The target is the alpha-ketoglutarate-dependent dioxygenase AlkB from Alteromonadaceae.

Target sequence: MQQCLFSNHNLQSLPLADAKVQYLANWLDNETADSLLHLFQRELNWSEAEIKIFGKMIKIPRLQAWYGDAGTNYTYSGVTMTSLPWHHELHKLKAKCEDQCGSSFNSVLANLYRHGQDSMGMHSDNEAELGIEPLIASVSLGEVRNFDFKHKINGEKFRLPLEHGSLLIMSAETQKYWQHGVAKTKKQVEPRINFTFRKILL

Starting minibinder sequence: SPEAERLLREAEDLMVFVRILDAVDLSGYDDAELLEGYEKLAKRQVVAGEAFLAAGDLDKADRIYERLAETRARIAELYAKQ

Modelled complex:
Amino acid sequence: MQQCLFSNHNLQSLPLADAKVQYLANWLDNETADSLLHLFQRELNWSEAEIKIFGKMIKIPRLQAWYGDAGTNYTYSGVTMTSLPWHHELHKLKAKCEDQCGSSFNSVLANLYRHGQDSMGMHSDNEAELGIEPLIASVSLGEVRNFDFKHKINGEKFRLPLEHGSLLIMSAETQKYWQHGVAKTKKQVEPRINFTFRKILL
Amino acid sequence: SPEAERLLREAEDLMVFVRILDAVDLSGYDDAELLEGYEKLAKRQVVAGEAFLAAGDLDKADRIYERLAETRARIAELYAKQ
């Protein structure tokens, strides 16, 4: 009789209508997650972006870094941001996500939330270059931050604390019907890094 | 036509702009600045939706009209504060 020592690493399906969202809190063990957090804080090419909004220059409230295969670029208002070649340890993390998801990824957006005032507004990952029904793997390291979901049509809300070393997978029509974001908090919080792995159609 | 191609590029750029707008903190703006900005954005979103419809891209038209509705709601909130 097979032992249950191979604890179920199956992702939990979250109760979101019109979506497929799966979550696994202990996808990376704490020791690995701690090691990667410190390594990526030190070694990734974090940058602070400014953009012109309604006549003023403002800072995006987080640090960002982009990595990916050649040709996986972002363009905003006629300015193309070139993805960096994969960091070795980040490429290993990508491969682990690919094994879990049964899909390939060629791009990752890294976001560093330095403190509680760093945030991400409610949005969907539905750019045309991601295709129809994109599969997105999201890895969180560091401080637990609430991840808010909101249904675009009926306004249903769901809040998920994204734990250190966790994996979140969004697929099917999730980006069509739901927005997500990370709210500011007045609490004293430690840094958080999030990796959002995507397949950009070339 | 060259005009249609230009309008589509501007519509694509606007979709990117609206997504970036979600990412930023606007607490440093006063209500008059926000109202002027959102009213201009709403006008551009209407033009972008029409460009996508004319090109037969119903998915992108639906996406921009959804964002237009959000923009109009923010405009209404700002008027209610006056």

All structures and binding outcomes described here were computed rather than measured.

## Round 1: D22E+E33A+L34A

Binder Asp22, in helix 1, lay against target His123 and shared a backbone hydrogen bond with target Gly121. In binder helix 2, Glu33 formed a salt bridge with target Lys56, and Leu34 touched target Phe54.

With all three replaced, the design was predicted to bind far worse. It could not be placed reliably on the target, so no contacts were available to show which change mattered.

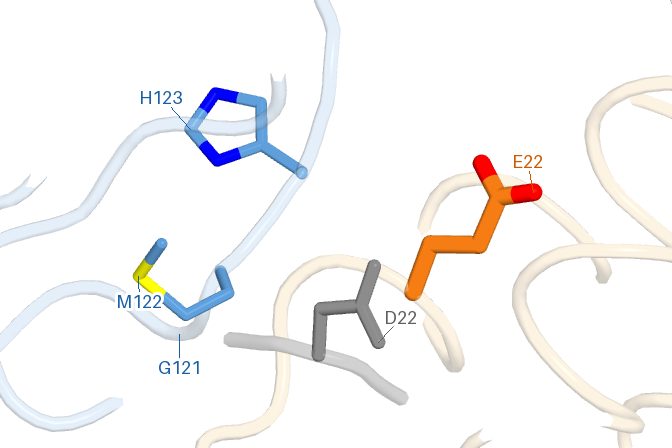
D22E beside target Gly121, Met122 and His123, with the old side chain gray, the new one orange and target residues blue. In every panel, a dashed line is a polar contact in that particular model; the text follows the consensus of the predictions, so the two can differ.

## Round 2: Y29A

Tyr29, in the loop after the binder's first helix, nestled among target Ile53, Phe54, Lys56 and Ile58 and hydrogen-bonded to the Ile53 backbone.

Alanine here ranked far worse than the starting design and left the binding position uncertain. A methyl group can neither cover that largely nonpolar patch nor form the hydrogen bond, so the change probably removed an anchor.

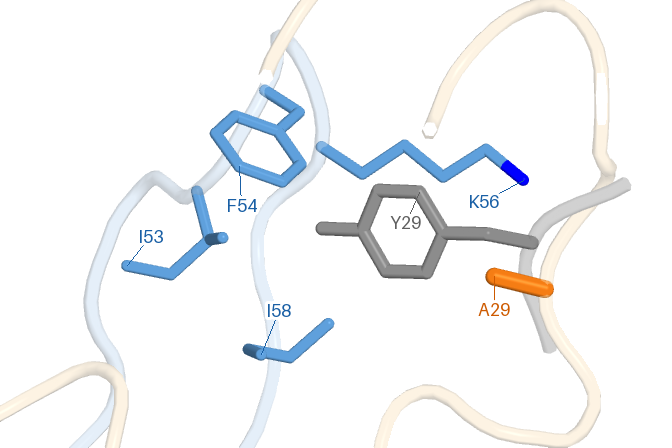
Y29A laid onto the earlier design's pose, with target Ile53, Phe54, Lys56 and Ile58.

## Round 3: D22W+Y29V+Y38L

Binder Asp22, next to target His123, became tryptophan, and binder Tyr29, on the patch around target Ile53, became valine. Leucine replaced Tyr38, which touched target Phe54 from binder helix 2.

The modelled interface deteriorated sharply, and no dependable arrangement emerged. Losing Tyr29 may have been enough, since valine is hydrophobic but short, although the other changes could have contributed.

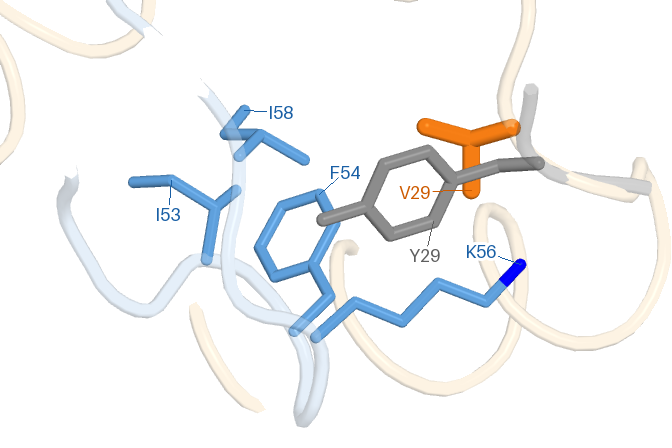
Y29V laid onto the earlier design's pose, with target Ile53, Phe54, Lys56 and Ile58.

## Round 4: L7A

Binder Leu7, early in helix 1, had no lasting contact with the target.

The alanine variant ranked about the same, and the starting design remained the running best. Ala7 made no steady contact either, which probably explains why the change mattered so little.

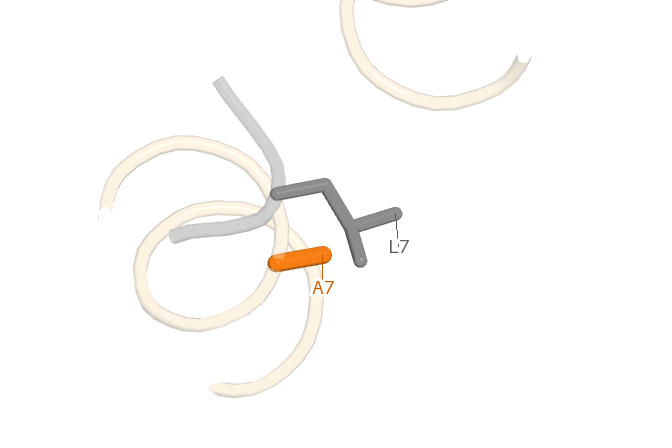
L7A, with no target residue close enough to be drawn.

## Round 5: V16I+I20L+R63E

In binder helix 1, Val16 rested on target Tyr76 and Ile20 on target Ile51. From binder helix 3, Arg63 hydrogen-bonded to the backbone of target Asn126.

Together these changes were predicted to boost binding, and the variant became the running best. Ile16 touched target Thr75 and Tyr76, Leu20 spanned target Ile51 and Tyr76, and Glu63 lay against target Glu127 while hydrogen-bonding to the backbone of target Ala128. Binder Ala23, Val24 and Leu26 also gained nonpolar contacts, though binder Arg19 lost its salt bridge to target Glu127. Broader hydrophobic packing may have helped, but no single change could be credited.

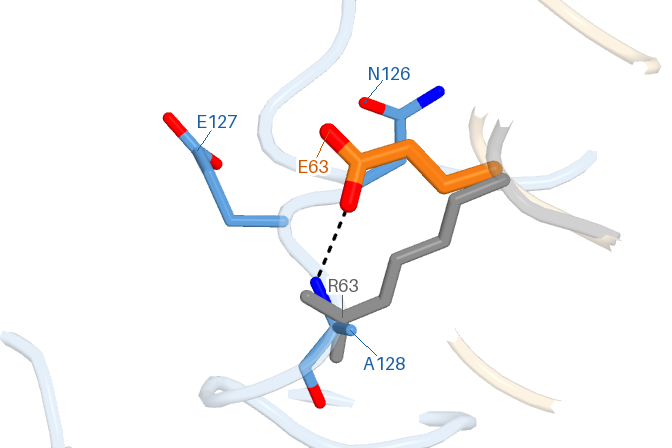
R63E with target Asn126, Glu127 and Ala128, the old binder laid onto the new pose.

## Round 6: A23E

At the end of binder helix 1, Ala23 touched target Ile60 and used its backbone to hydrogen-bond to target Arg62.

The modelled interface improved with glutamate, and the change was carried forward. The binder shifted on the target, and Glu23 formed a salt bridge with target Arg62, lay along target Pro61, Met120 and Gly121, and hydrogen-bonded to the Gly121 backbone. Binder Arg19 gained contacts with target His123 and Ser124 while losing a salt bridge to target Glu129. Glutamate probably suited this site because it could reach a positive charge and a backbone group that alanine's side chain could not use.

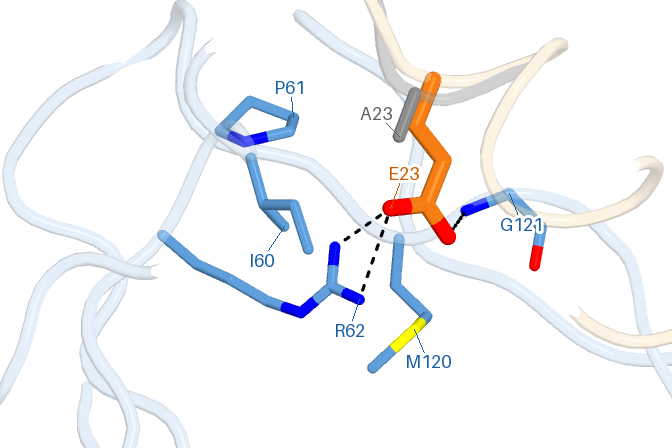
A23E with target Ile60, Pro61, Arg62, Met120 and Gly121, the old binder laid onto the new pose.

## Round 7: Y29E

Glutamate next replaced binder Tyr29, which still sat among target Ile53, Phe54, Lys56 and Ile58.

This design ranked far worse than the running best, and its placement on the target was unreliable. Although target Lys56 offered a possible charge partner, a carboxylate was probably a poor substitute for a ring on this hydrophobic surface.

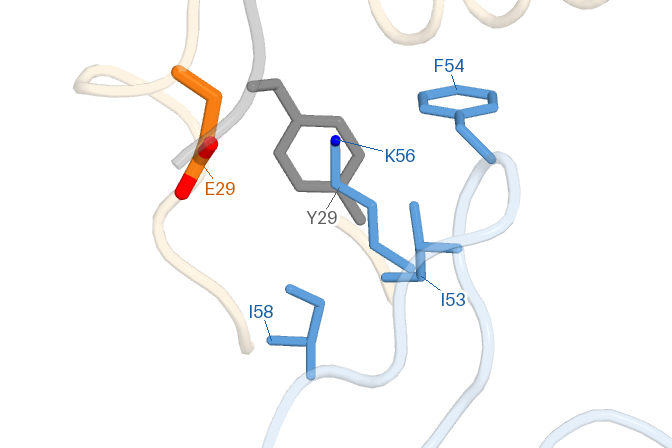
Y29E with target Ile53, Phe54, Lys56 and Ile58.

## Round 8: Y29F+E33I+L34F

Binder Tyr29, hydrogen-bonded to the backbone of target Ile53, became phenylalanine. Isoleucine replaced binder Glu33, the partner of target Lys56, and phenylalanine replaced binder Leu34 beside target Phe54.

The combination was predicted to diminish binding. Phe29 kept the tyrosine's packing partners without its hydrogen bond, Ile33 only grazed target Phe54, and Phe34 stayed against that same residue. The missing hydrogen bond and salt bridge were plausible causes. The setback was smaller than with alanine or glutamate at position 29, suggesting that the ring itself had value.

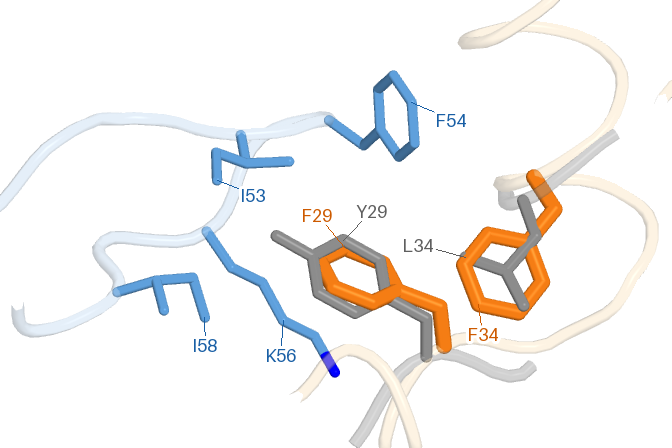
Y29F and L34F with target Ile53, Phe54, Lys56 and Ile58.

## Round 9: R19N+L34F+K60Y

From binder helix 1, Arg19 engaged a target loop, lying against His123, hydrogen-bonding to Asn126 and the Ser124 backbone, and forming a salt bridge with Glu127. Binder Leu34 touched target Phe54, while Lys60, in binder helix 3, touched target Asn126 and hydrogen-bonded to its backbone.

The variant was predicted to bind much worse. The binder moved, with Asn19 hydrogen-bonding to target Gln179, Phe34 touching target Phe54 and Lys56, and Tyr60 finding no steady partner. Releasing the polar loop probably did much of the damage, though the changes were not tested separately.

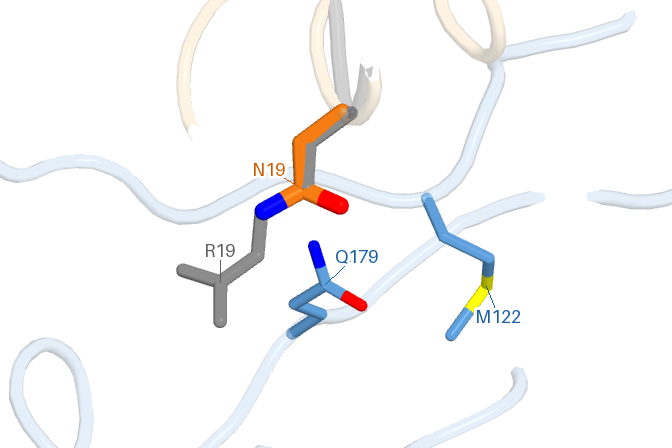
R19N with target Met122 and Gln179, the old binder laid onto the new pose.

## Round 10: I16Y+G37A

Binder Ile16 rested on target Tyr76, and Gly37, in binder helix 2, just brushed target Phe54.

With both enlarged, the design ranked worse. Tyr16 reached target Tyr76, Ser77 and Glu127, and Ala37 settled against target Phe54. However, binder Tyr29 lost its packing against target Ile53, as did binder Lys60 against target Asn126. The added bulk may have gained local contacts at the expense of more useful ones.

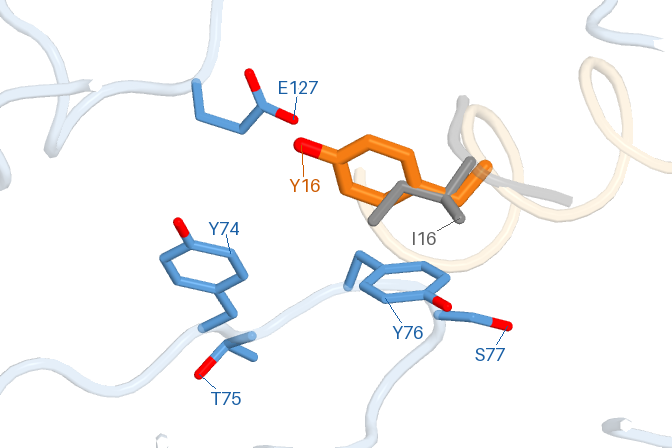
I16Y with target Tyr74, Thr75, Tyr76, Ser77 and Glu127.

## Round 11: D13A+F17A+Y29Q

In binder helix 1, Asp13 lightly touched target Ser77 and Phe17 lay on target Ile53. Both became alanine, while glutamine replaced binder Tyr29 on the patch around that same isoleucine.

The modelled interface deteriorated greatly. Ala13 had no steady contact, Ala17 only skimmed target Ile53 and Ser77, and Gln29 retained just target Lys56. Stripping both aromatic rings from target Ile53 was the likely cause.

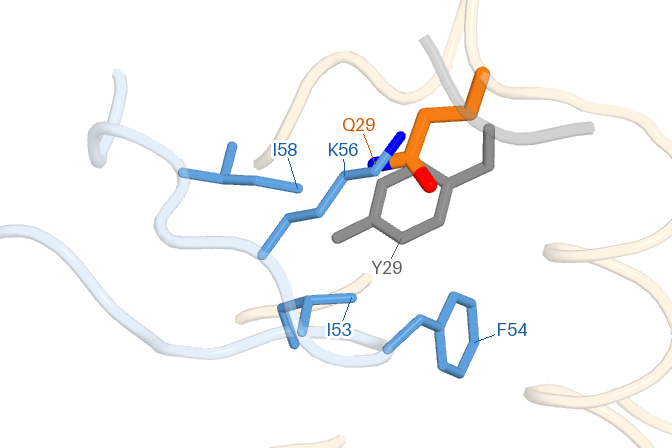
Y29Q with target Ile53, Phe54, Lys56 and Ile58.

## Round 12: R19W+G37Q

Tryptophan replaced binder Arg19, which contacted target His123, Ser124, Asn126 and Glu127. Glutamine replaced binder Gly37 at the edge of target Phe54.

The pair was predicted to diminish binding severely. Gln37 lay against target Phe54, and Trp19 kept only the contact with target His123. Binder Glu33 also lost its salt bridge to target Lys56. A large neutral ring apparently could not stand in for arginine's charge and hydrogen bonds, although G37Q may have shared the blame.

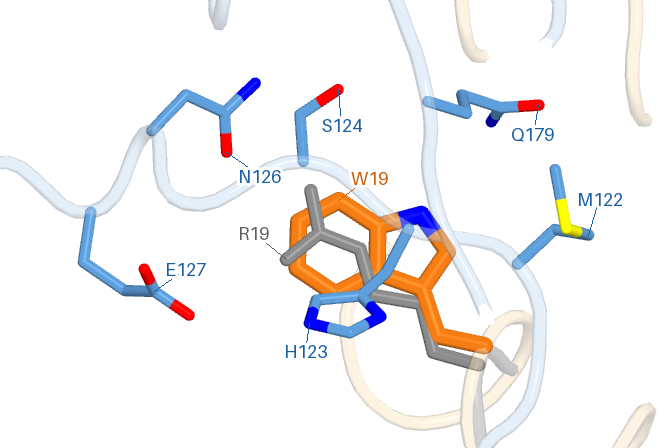
R19W with target Met122, His123, Ser124, Asn126, Glu127 and Gln179.

## Round 13: L20I+K60F

Binder Leu20, by now against target Ile51 and Ile60, returned to isoleucine. Binder Lys60, which touched target Asn126 and hydrogen-bonded to its backbone, became phenylalanine.

This variant ranked better and took over as the running best. Ile20 kept leucine's partners and added target Tyr76, while Phe60 lay against target Asn126 without the hydrogen bond. Isoleucine's branching may have fitted the shifted binder more closely, or the flat ring may have suited Asn126. The result also cast doubt on whether I20L had helped in round 5.

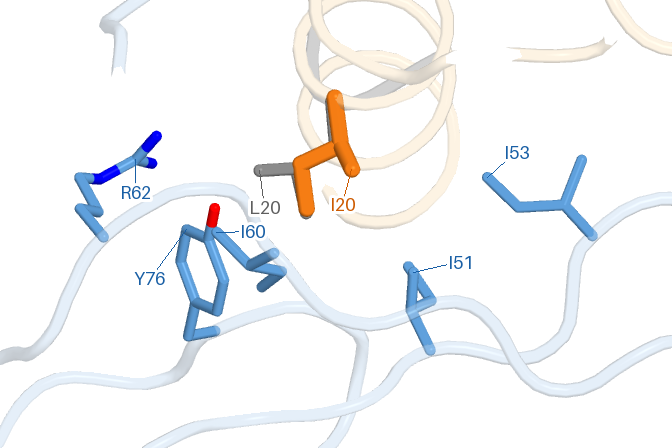
L20I with target Ile51, Ile53, Ile60, Arg62 and Tyr76.

## Round 14: F17L+R19F+D59S

Binder Phe17 touched target Ile53, and binder Arg19 held the target loop from His123 to Glu127. Asp59, in binder helix 3, made only glancing contact with target Asn126 and Lys176.

Replacing them gave a design predicted to bind far worse. Leu17 merely brushed target Ile51, Lys52 and Ile53, and Ser59 had no lasting partner. Phe19 lay against target Met120, Gly121 and His123 but made none of arginine's polar bonds. That loss was again a likely contributor, perhaps alongside looser packing at position 17.

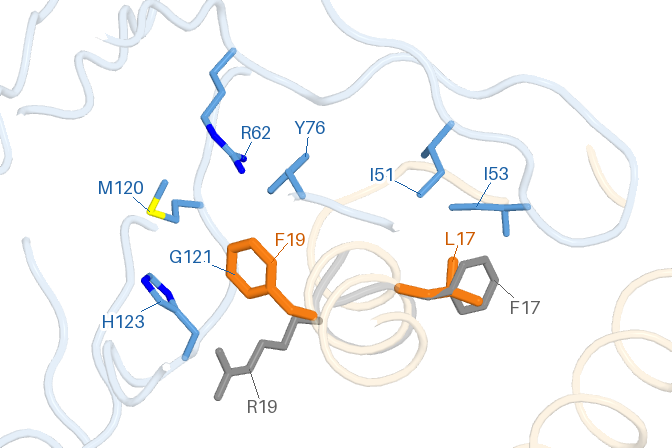
R19F and F17L with target Ile51, Ile53, Arg62, Tyr76, Met120, Gly121 and His123.

## Round 15: L21I+L34Y+Y38M

Binder Leu21, in helix 1, and binder Leu34 and Tyr38, in helix 2, all touched target Phe54. Leu21 also reached target Ile53.

The modelled interface deteriorated with these changes. Tyr34 and Met38 stayed on target Phe54, but Ile21 kept only target Ile53, where binder Leu26 gained contact and binder Val24 lost it. Side-chain shape, as well as hydrophobicity, seemed to matter in this cluster.

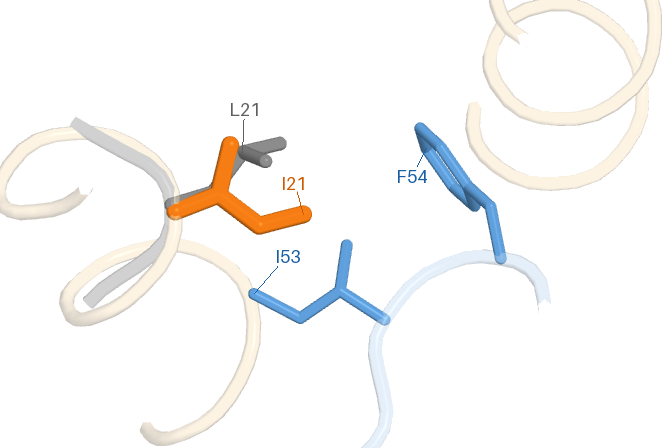
L21I with target Ile53 and Phe54.

## Round 16: R67A

Arg67 reached from binder helix 3 to hydrogen-bond to the backbone of target Met122.

Shortening it to alanine was predicted to diminish binding. Ala67 made no steady target contact, and binder Glu23 came away from target Met120. Because this change was made alone, it suggested that arginine's long reach helped secure this target loop.

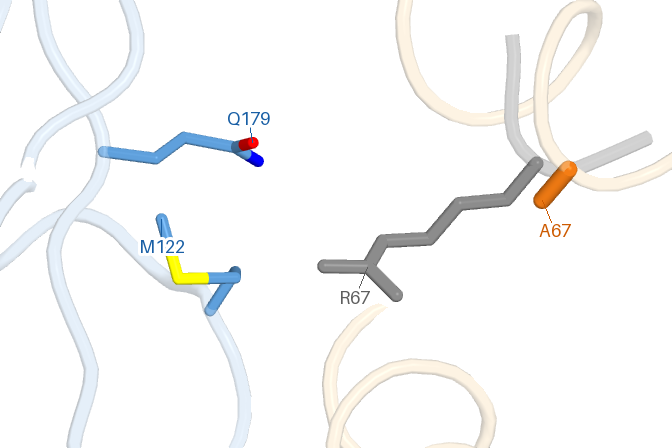
R67A with target Met122 and Gln179.

## Round 17: D59V+F60H

In binder helix 3, Asp59 grazed target Asn126 and Lys176, and Phe60 rested on target Asn126.

The variant ranked far worse than the running best. Val59 touched target Lys152, and His60 hydrogen-bonded to target Asn126 instead of packing against it. These contacts did not readily explain so large a drop.

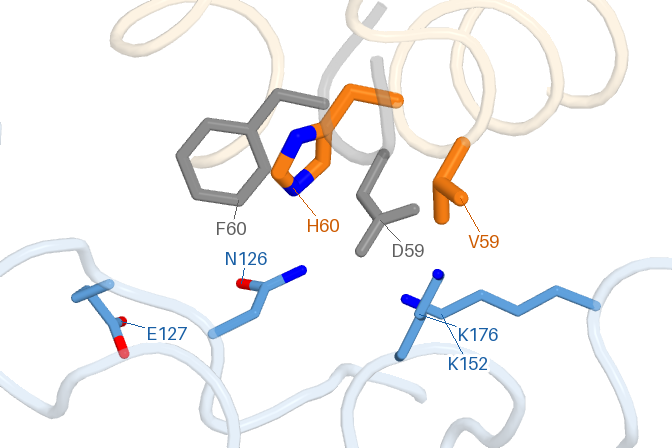
F60H and D59V with target Asn126, Glu127, Lys152 and Lys176.

## The final design and what the predictions favor

The best design overall came from round 13. It carried V16I+A23E+K60F+R63E, with position 20 back at its original isoleucine. It ranked far better than the starting design, and its interface was predicted with confidence.

Final sequence: SPEAERLLREAEDLMIFVRILDEVDLSGYDDAELLEGYEKLAKRQVVAGEAFLAAGDLDFADEIYERLAETRARIAELYAKQ

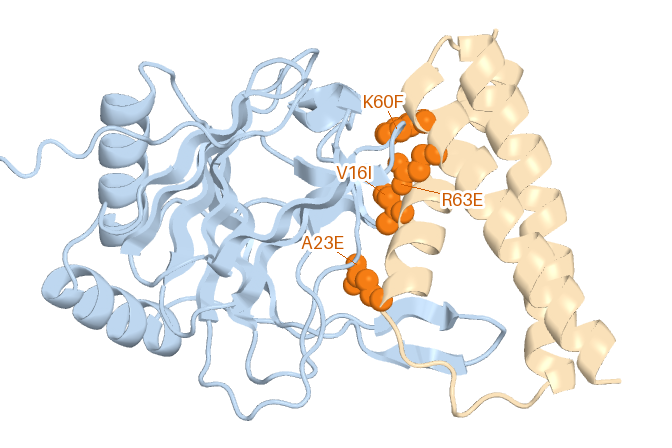
The whole final complex, with the target pale blue, the binder pale orange and side chains that differ from the start as orange spheres.

The predictions favor a binder that covers the target's hydrophobic patch around Ile53, Phe54 and Ile58. Tyrosine at binder position 29 has the strongest support, supplying both a ring and a hydrogen bond to the target backbone. Binder Phe17, Leu21, Val24, Leu34 and Tyr38 complete that cover, with binder Glu33 pairing with target Lys56 at the edge. Isoleucines at binder positions 16 and 20 extend the packing to target Tyr76.

Along the target's polar loops, the predictions favor long, charged binder side chains: Glu23 for target Arg62 and Gly121, Arg67 for the target Met122 backbone, and Arg19 for target His123 through Glu127. Single changes support Glu23 and Arg67, whereas the evidence for binder Arg19, Ile16, Ile20, Phe60 and Glu63 comes only from combinations.

The predictions argue against replacing binder Tyr29, shortening Arg67, or exchanging Arg19 for a neutral residue. More tentatively, they disfavor extra bulk at binder positions 16 and 37 together, the D59V+F60H pair, and reshaping the cluster around target Phe54.